# Mutations at the interface of a minibinder and mannose-6-phosphate isomerase

The target is a bacterial protein annotated as mannose-6-phosphate isomerase.

Target sequence: MTHPINIDEKFSKFSEHWRPKIVAQLNGQDFKLAKIKGEYPFHAHQGEDEMFFCWKGEFILDFEAGESVPVKAGECIVVPKGIRHRPRADEECHIFLIEPQGVKNNGDAVVDAVYDAPMGEWV

The starting design is a helical minibinder of 68 residues: GPYPLDRLDPAERERARELLARYLREVREAAGEGIAAARRAVFRRYLQELSVDDQRYFLIALEAERQR

The predicted pose of the binder on its target:
């Protein structure tokens, strides 16, 4: 048995945007927290699906060939592998990311350093 | 880049094309107030209602369509 993870407490421990932090691992998946604001680059993860869960605030998920999808607190969305997308938020939004261990969040994109978060970072 | 349609097996490709054709038809049928609003509404409904596999097939076909 492990202790409960308090999500708001974990969010209080960092301020960086676009820099996901792992809080738990389960069945080969990372459960990551991220703070987001502004627009991320369009990217795809060719080998794995990715879940976005909106914890606080709201964000928009853009599908490069499709449409924009607003995601509000309490909602989640799965991006299937190979699909070009980007999250964006006008105001700071707190999200979870669920994806396999060892996945880099910018996927197939070549990105500026502000979006180039290290893998495997815990909070 | 976009996931190419030819990486799907033949049954998956057929499903992907079927889903795209259905999407385009439903957009046309809903376009009374405007095509852009219809596209968004039908797109969002598909992401809510289709299985994850069918969403992937649909999105792959849509990406292939937009490349033209």
């Amino acid at each position: 048995m492990t202790h409960p993870i308090n999500i708001d407490e974990k969010f209080s421990k960092f301020s960086e945007h676009w820099r996901p932090k792992i809080v738990a691992q389960l069945n080969g998946q990372d459960f990551k927290l991220a703070k987001i604001k502004g627009e991320y680059p369009f990217h795809a993860h060719q080998g794995e699906d990715e879940m976005f869960f909106c914890w606080k605030g709201e964000f928009i998920l853009d599908f490069e060939a499709g449409e924009s999808v607003p995601v509000k607190a309490g909602e989640c969305i799965v991006v299937p592998k190979g699909i070009r997308h980007r999250p964006r938020a006008d105001e700071e939004c707190h999200i979870f990311l669920i994806e396999p261990q060892g996945v880099k969040n910018n996927g197939d994109a070549v990105v500026d350093a502000v979006y180039d978060a290290p893998m495997g970072e815990w909070v | 880049g976009p996931y190419p349609l030819d990486r799907l097996d033949p049954a998956e490709r057929e499903r992907a094309r079927e889903l795209l054709a259905r999407y385009l038809r439903e957009v046309r049928e809903a376009a009374g107030e405007g095509i852009a609003a219809a596209r968004r509404a039908v797109f969002r409904r598909y992401l809510q209602e289709l299985s994850v596999d069918d969403q992937r097939y649909f999105l792959i076909a849509l990406e292939a369509e937009r490349q033209r």

The site on the target combines strand residues F63, G66, E67, V69, P70, E75, I77 and V78 with loop residues D49, A65, P80, K81, G82 and I83. It is largely nonpolar, with a few charged side chains, most of them acidic.

None of these binders has been made or assayed; all structures and binding effects are computed. Each mutant is built from and compared with the parent, meaning the best design up to that point.

## 1. F43H

Binder F43, in helix 2, rests against target F63, G66, E67 and V69. Its replacement by histidine is predicted to be severely damaging. H43 still meets F63 and E67 and hydrogen-bonds to the E67 backbone, but loses G66 and V69. The smaller, more polar ring probably covers this nonpolar patch less well.

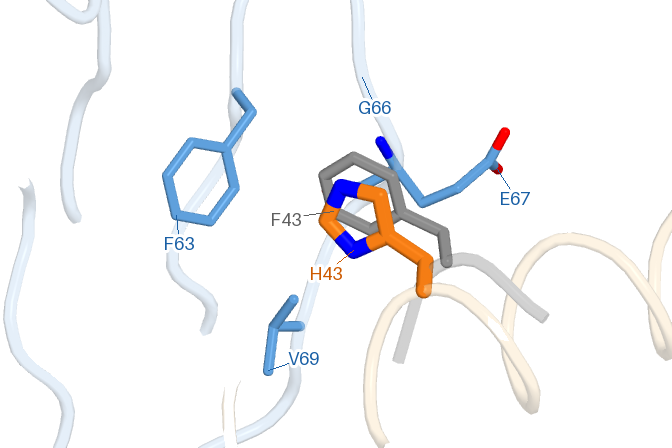
F43H beside target F63, G66, E67 and V69, with the old side chain gray, the new one orange and target residues blue. The close-ups each come from a single predicted structure, whose polar contacts are dashed; the description keeps to bonds found in a majority of the models.

## 2. R39N, R40H and R44D

In helix 2 of the parent, R39 forms a salt bridge with target E67, R40 lies against E67, and R44 contacts P70 and the S68 backbone. Predicted affinity is far lower for the mutant, which cannot be placed reliably on the target. Removing three positive charges and adding a negative one plausibly suits this acidic region poorly.

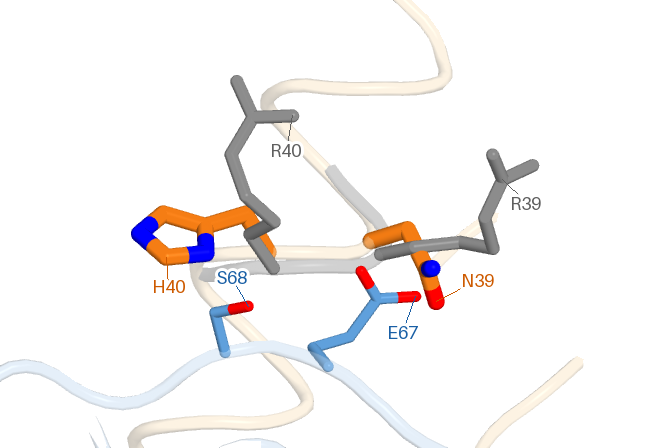
R40H and R39N near target E67 and S68, with the mutant overlaid on the parent's pose.

## 3. R39K, R44Y and L62W

This mutant alters binder R39, paired with target E67; R44, against S68 and P70; and L62 in helix 3, against A65. It is strongly disfavored by the calculation. No dependable binding geometry emerges, so contacts cannot explain the loss, although the two large aromatic side chains may be hard to accommodate.

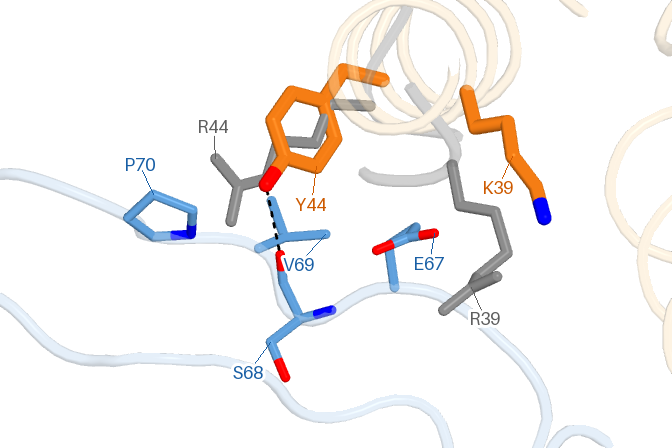
R44Y and R39K with target E67, S68, V69 and P70.

## 4. G1V, Y3S and L47R

In the binder's N-terminal loop, the G1 backbone hydrogen-bonds to target Q46 and D108, and Y3 touches G82. L47, in helix 2, meets target F63. The mutant is predicted to bind worse.

Neither V1 nor S3 holds a stable contact, while R47 reaches target F63 and I77 and hydrogen-bonds to the V78 backbone. Placing a charge among nonpolar residues may cost more than that bond returns, but the loop mutations could also contribute.

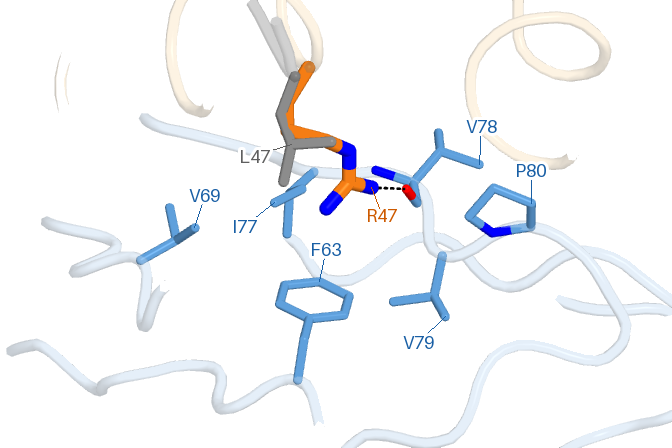
L47R among target F63, V69, I77, V78, V79 and P80.

## 5. G1P, L24Q and Q55F

Binder G1 bonds to target Q46 and D108, L24 in helix 1 has no persistent target contact, and Q55 in helix 3 only grazes V78 and P80. Together, the mutations are predicted to boost binding, and this mutant replaces the starting design as the parent.

F55 sits against target F63 and P80, whereas P1 and Q24 do not engage the target. Binder L47 shifts from target F63 to V69 and I77, V52 gains contact with P80 as L59 loses it, and the R39 salt bridge disappears. An aromatic ring on a nonpolar surface is a likely source of the gain, although Q55F is not examined alone.

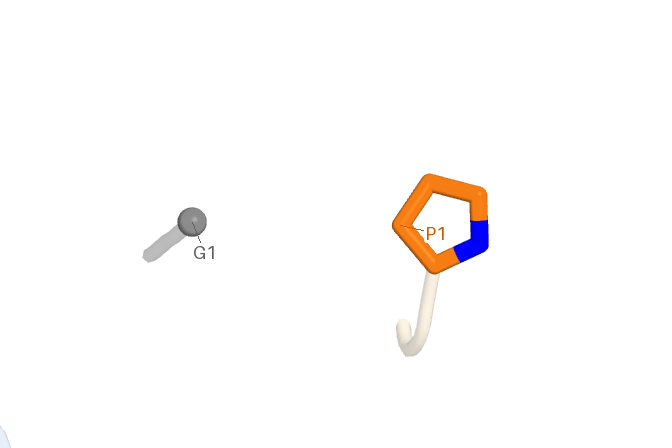
G1P, with the earlier binder overlaid on the mutant's pose and no target residue close enough to draw.

## 6. R56Y

R56, in binder helix 3, lies along target P80, K81 and I83. Tyrosine here is predicted to diminish binding sharply. Y56 touches the same residues, so the contacts leave the result unexplained. Arginine's charge or flexibility may matter beside this loop.

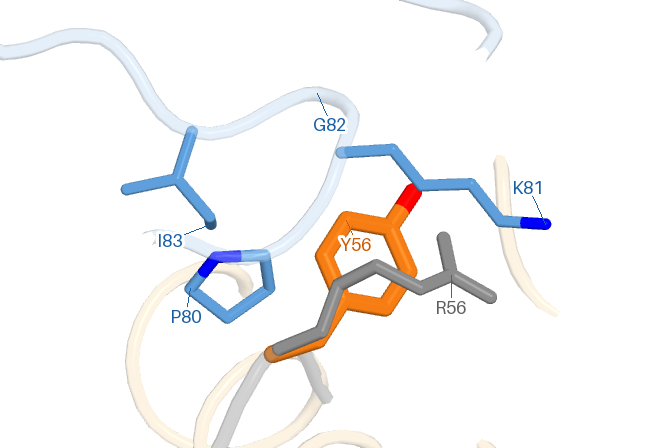
R56Y beside target P80, K81, G82 and I83.

## 7. L47Q, R56W and L62R

The parent places L47 against target V69 and I77, R56 against P80, K81 and I83, and L62 against A65. The combination is predicted to be highly damaging, and its position on the target is uncertain. Another aromatic residue at binder position 56 may repeat the problem of R56Y, but the three effects cannot be separated.

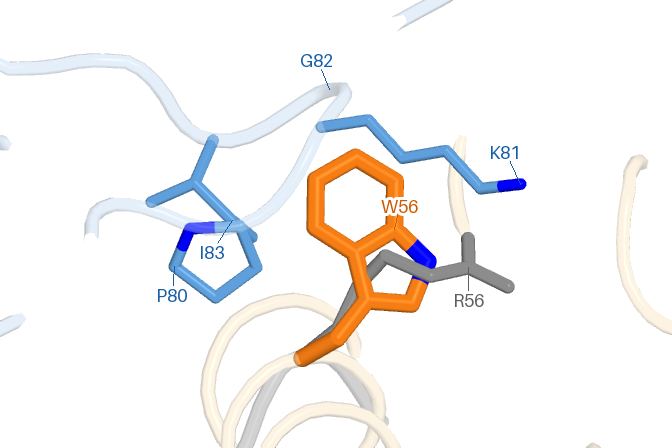
R56W near target P80, K81, G82 and I83, with the mutant superimposed on the parent's pose.

## 8. V52I

Binder V52, in helix 3, contacts target V78 and P80. Isoleucine is predicted to be tolerated, with essentially no change in binding, and the parent keeps valine. I52 preserves both contacts and also reaches target D49. An extra methylene group next to a charged residue probably adds little useful nonpolar burial.

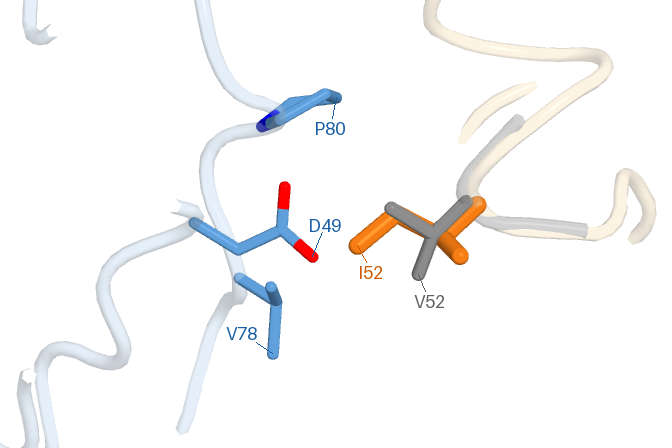
V52I with target D49, V78 and P80.

## 9. V52A, F55D and E63W

All three positions lie in binder helix 3, where V52 touches target V78 and P80, F55 covers F63 and P80, and E63 meets A65. The mutant is predicted to bind far worse and yields no trustworthy model of the complex. A carboxylate facing target F63 is a plausible cause, though the smaller alanine and bulkier tryptophan may also disturb the fit.

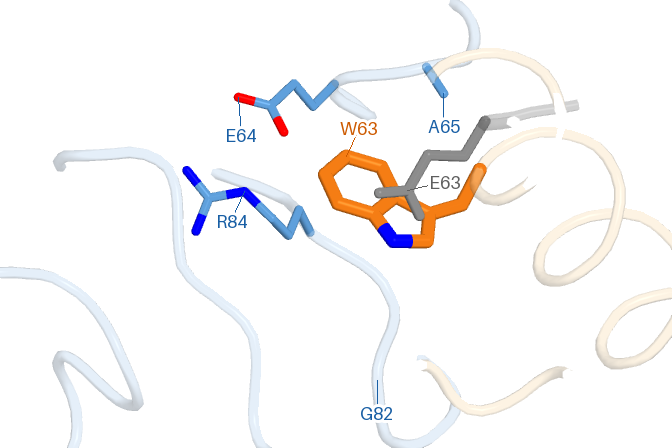
Binder mutation E63W near target E64, A65, G82 and R84.

## 10. Y3D, E14R and A41R

In the current parent, Y3 in the N-terminal loop, E14 in helix 1 and A41 in helix 2 all lack stable target contacts. Mutating them together is predicted to be advantageous, and all three changes are carried forward.

The new residues make no lasting contacts either, so the interface offers no direct explanation. The binder's net charge becomes more positive, which might complement the acidic residues of the site. An effect on its own fold is also possible.

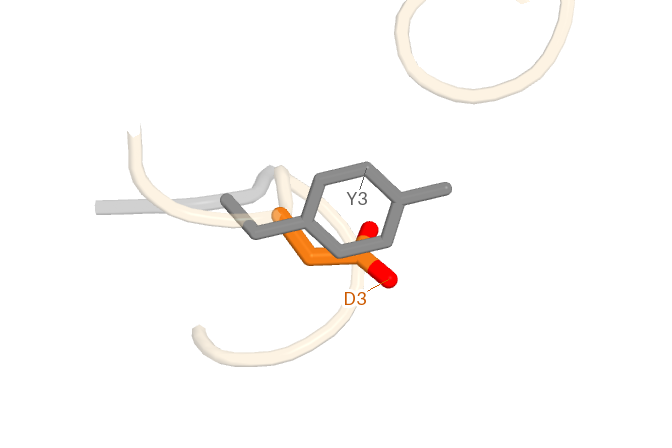
Y3D, with no target residue near enough to be shown.

## 11. R40E, R56K and R66K

Binder R40 lies against target E67, and R56 against P80, K81 and I83. R66, in helix 3, rests on A65, hydrogen-bonds to the A65 and G66 backbones and forms a salt bridge with E67. Predicted affinity is lower with these arginines replaced.

E40 brings a negative charge close to target E67, K56 loses K81, and K66 retains only the interactions with A65. Repulsion probably contributes, as may lysine's inability to span several acceptors as arginine's broad guanidinium group does.

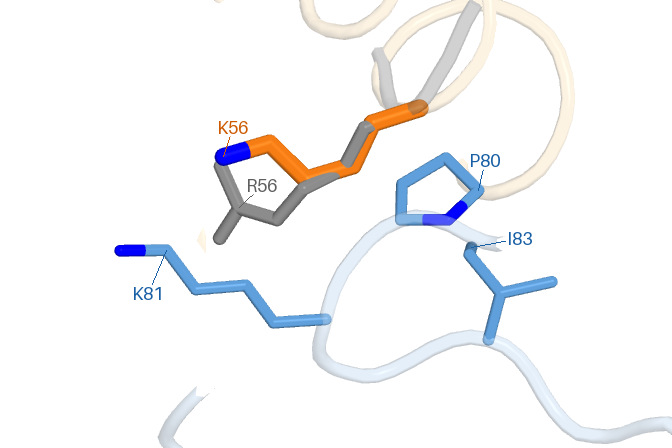
R56K beside target P80, K81 and I83.

## 12. F43Y, R44P and R66H

In the parent, F43 covers target F63, G66, E67 and V69, R44 touches P70, and R66 engages A65, G66 and E67. The calculation heavily disfavors this mutant.

Y43 hydrogen-bonds to the target E67 backbone but leaves F63 and V69. P44 loses touch with the target, and H66 merely rests on A65. As with F43H, a polar bond seems a poor exchange for nonpolar packing. Proline may additionally distort helix 2, consistent with contacts lost by binder R40 and L47.

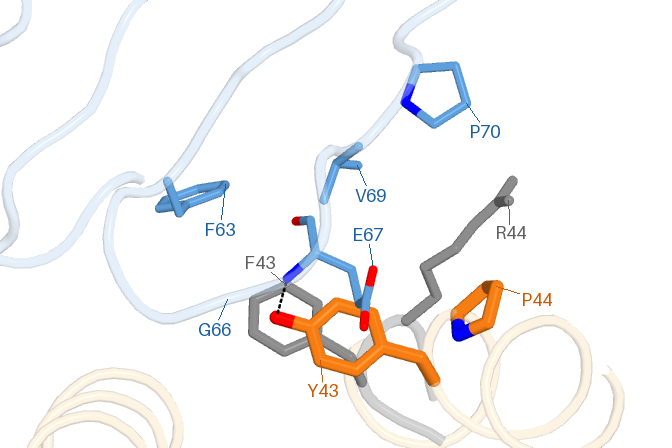
F43Y and R44P with target F63, G66, E67, V69 and P70.

## 13. R40L, R44K and R66T

These mutations replace binder R40, next to target E67; R44, next to P70; and R66, bonded to A65, G66 and E67. They are predicted to diminish binding. L40 keeps the E67 contact and K44 moves to V69, while T66 only brushes A65. Threonine appears too short to reproduce the hydrogen bonds and salt bridge of R66, and the reduced positive charge may add to the penalty.

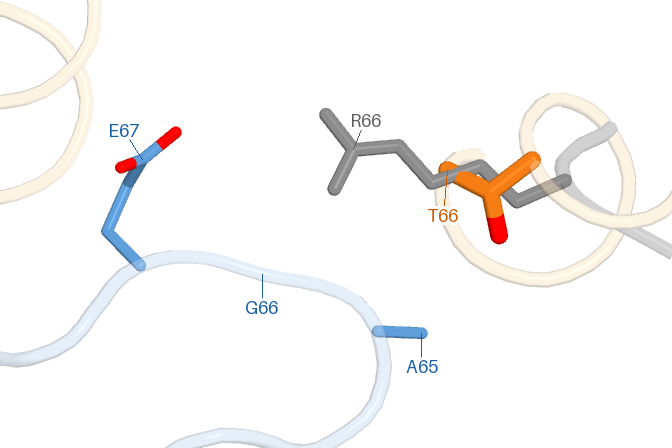
R66T near target A65, G66 and E67.

## 14. V52T, F55W and Y57V

Within binder helix 3, V52 meets target V78 and P80, F55 meets F63 and P80, and Y57 has no consistent target partner. The resulting design is predicted to bind worse.

W55 keeps the phenylalanine's contacts and adds a hydrogen bond to the target V78 backbone. T52, however, only skims D49, V78 and P80, and V57 stays out of the interface. Looser packing at position 52 or the larger ring at 55 could be responsible, as could a change within the binder at 57.

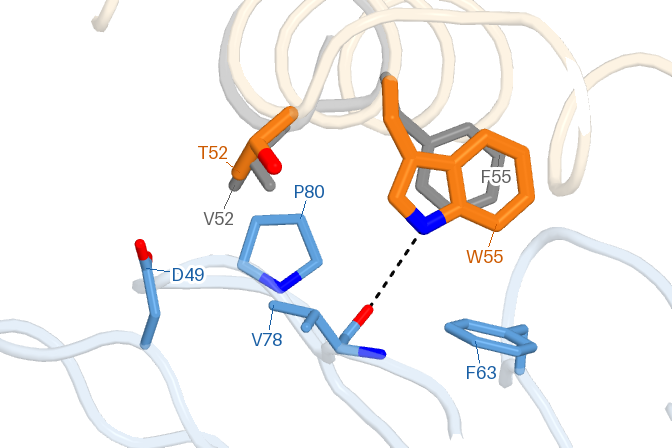
F55W and V52T among target D49, F63, V78 and P80.

## 15. L47K, L59F and R66Y

Binder L47 contacts target V69 and I77, L59 in helix 3 contacts F63 and I83, and R66 bonds to the segment from A65 to E67. The mutant has much lower predicted affinity and no well-defined placement. A charge facing nonpolar residues, crowding at position 59 and loss of the R66 bonds are all possible causes.

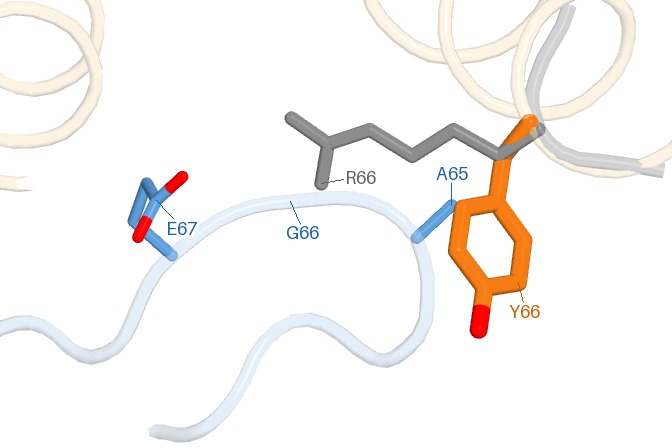
R66Y near target A65, G66 and E67, with the mutant overlaid on the parent's pose.

## 16. L47S

Binder L47, which lies against target V69 and I77, is changed on its own to serine. The mutation is favored by the calculation and is retained.

S47 makes only marginal contact with target I77. Binder L59 regains P80, while R44 loses P70 and V52 loses V78. These contacts do not clearly account for the gain, but a small side chain may let the helices settle more comfortably on the site. That would also fit the lower predicted affinities of mutants carrying the longer arginine, glutamine or lysine here, though each has other mutations.

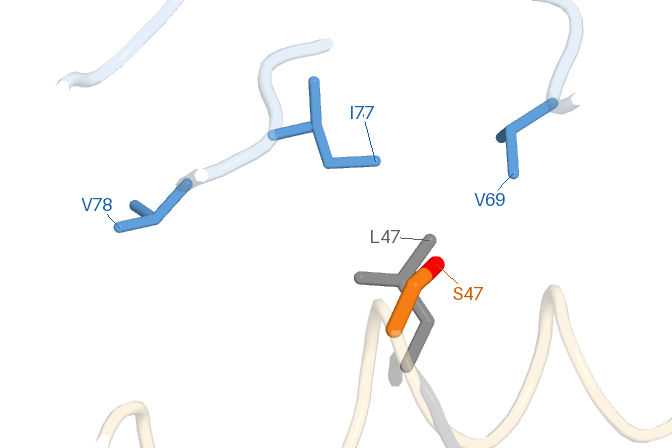
L47S beside target V69, I77 and V78.

## The resulting design and what the site favors

The best design is mutant 16, which carries G1P, Y3D, E14R, L24Q, A41R, L47S and Q55F. It is predicted to bind far better than the starting design, and its interface is modelled with confidence.

Final sequence: PPDPLDRLDPAERRRARELLARYQREVREAAGEGIAAARRRVFRRYSQELSVDDFRYFLIALEAERQR

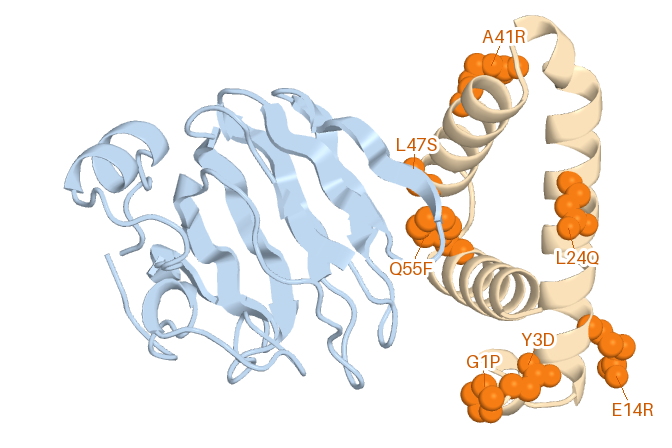
The whole final complex, with the target pale blue, the binder pale orange and side chains that differ from the start as orange spheres.

The predictions favor a nonpolar core gathered around target F63 and P80. Binder F43 covers target F63, G66, E67 and V69; F55 covers F63 and P80; and L59 spans F63, P80 and I83. Phenylalanine is preferred at positions 43 and 55 and leucine at 59, though the evidence for 55 and 59 comes only from combined mutations. Valine or isoleucine suits position 52, and the small serine is favored over leucine at 47.

Around this core, the predictions favor arginines. Binder R40 lies against target E67, R44 touches V69 and pairs with E75, R56 follows P80 and K81, and R66 bonds to E67 and the backbones of A65 and G66. Binder E63 adds packing against target A65.

The changes most clearly disfavored by the calculation are histidine at binder position 43 and tyrosine at 56. The combined mutants also argue against acidic residues facing target E67 or F63, long polar side chains at binder position 47, proline within helix 2 and replacement of R66. At this site, an added hydrogen bond is not predicted to make up for lost packing in the core.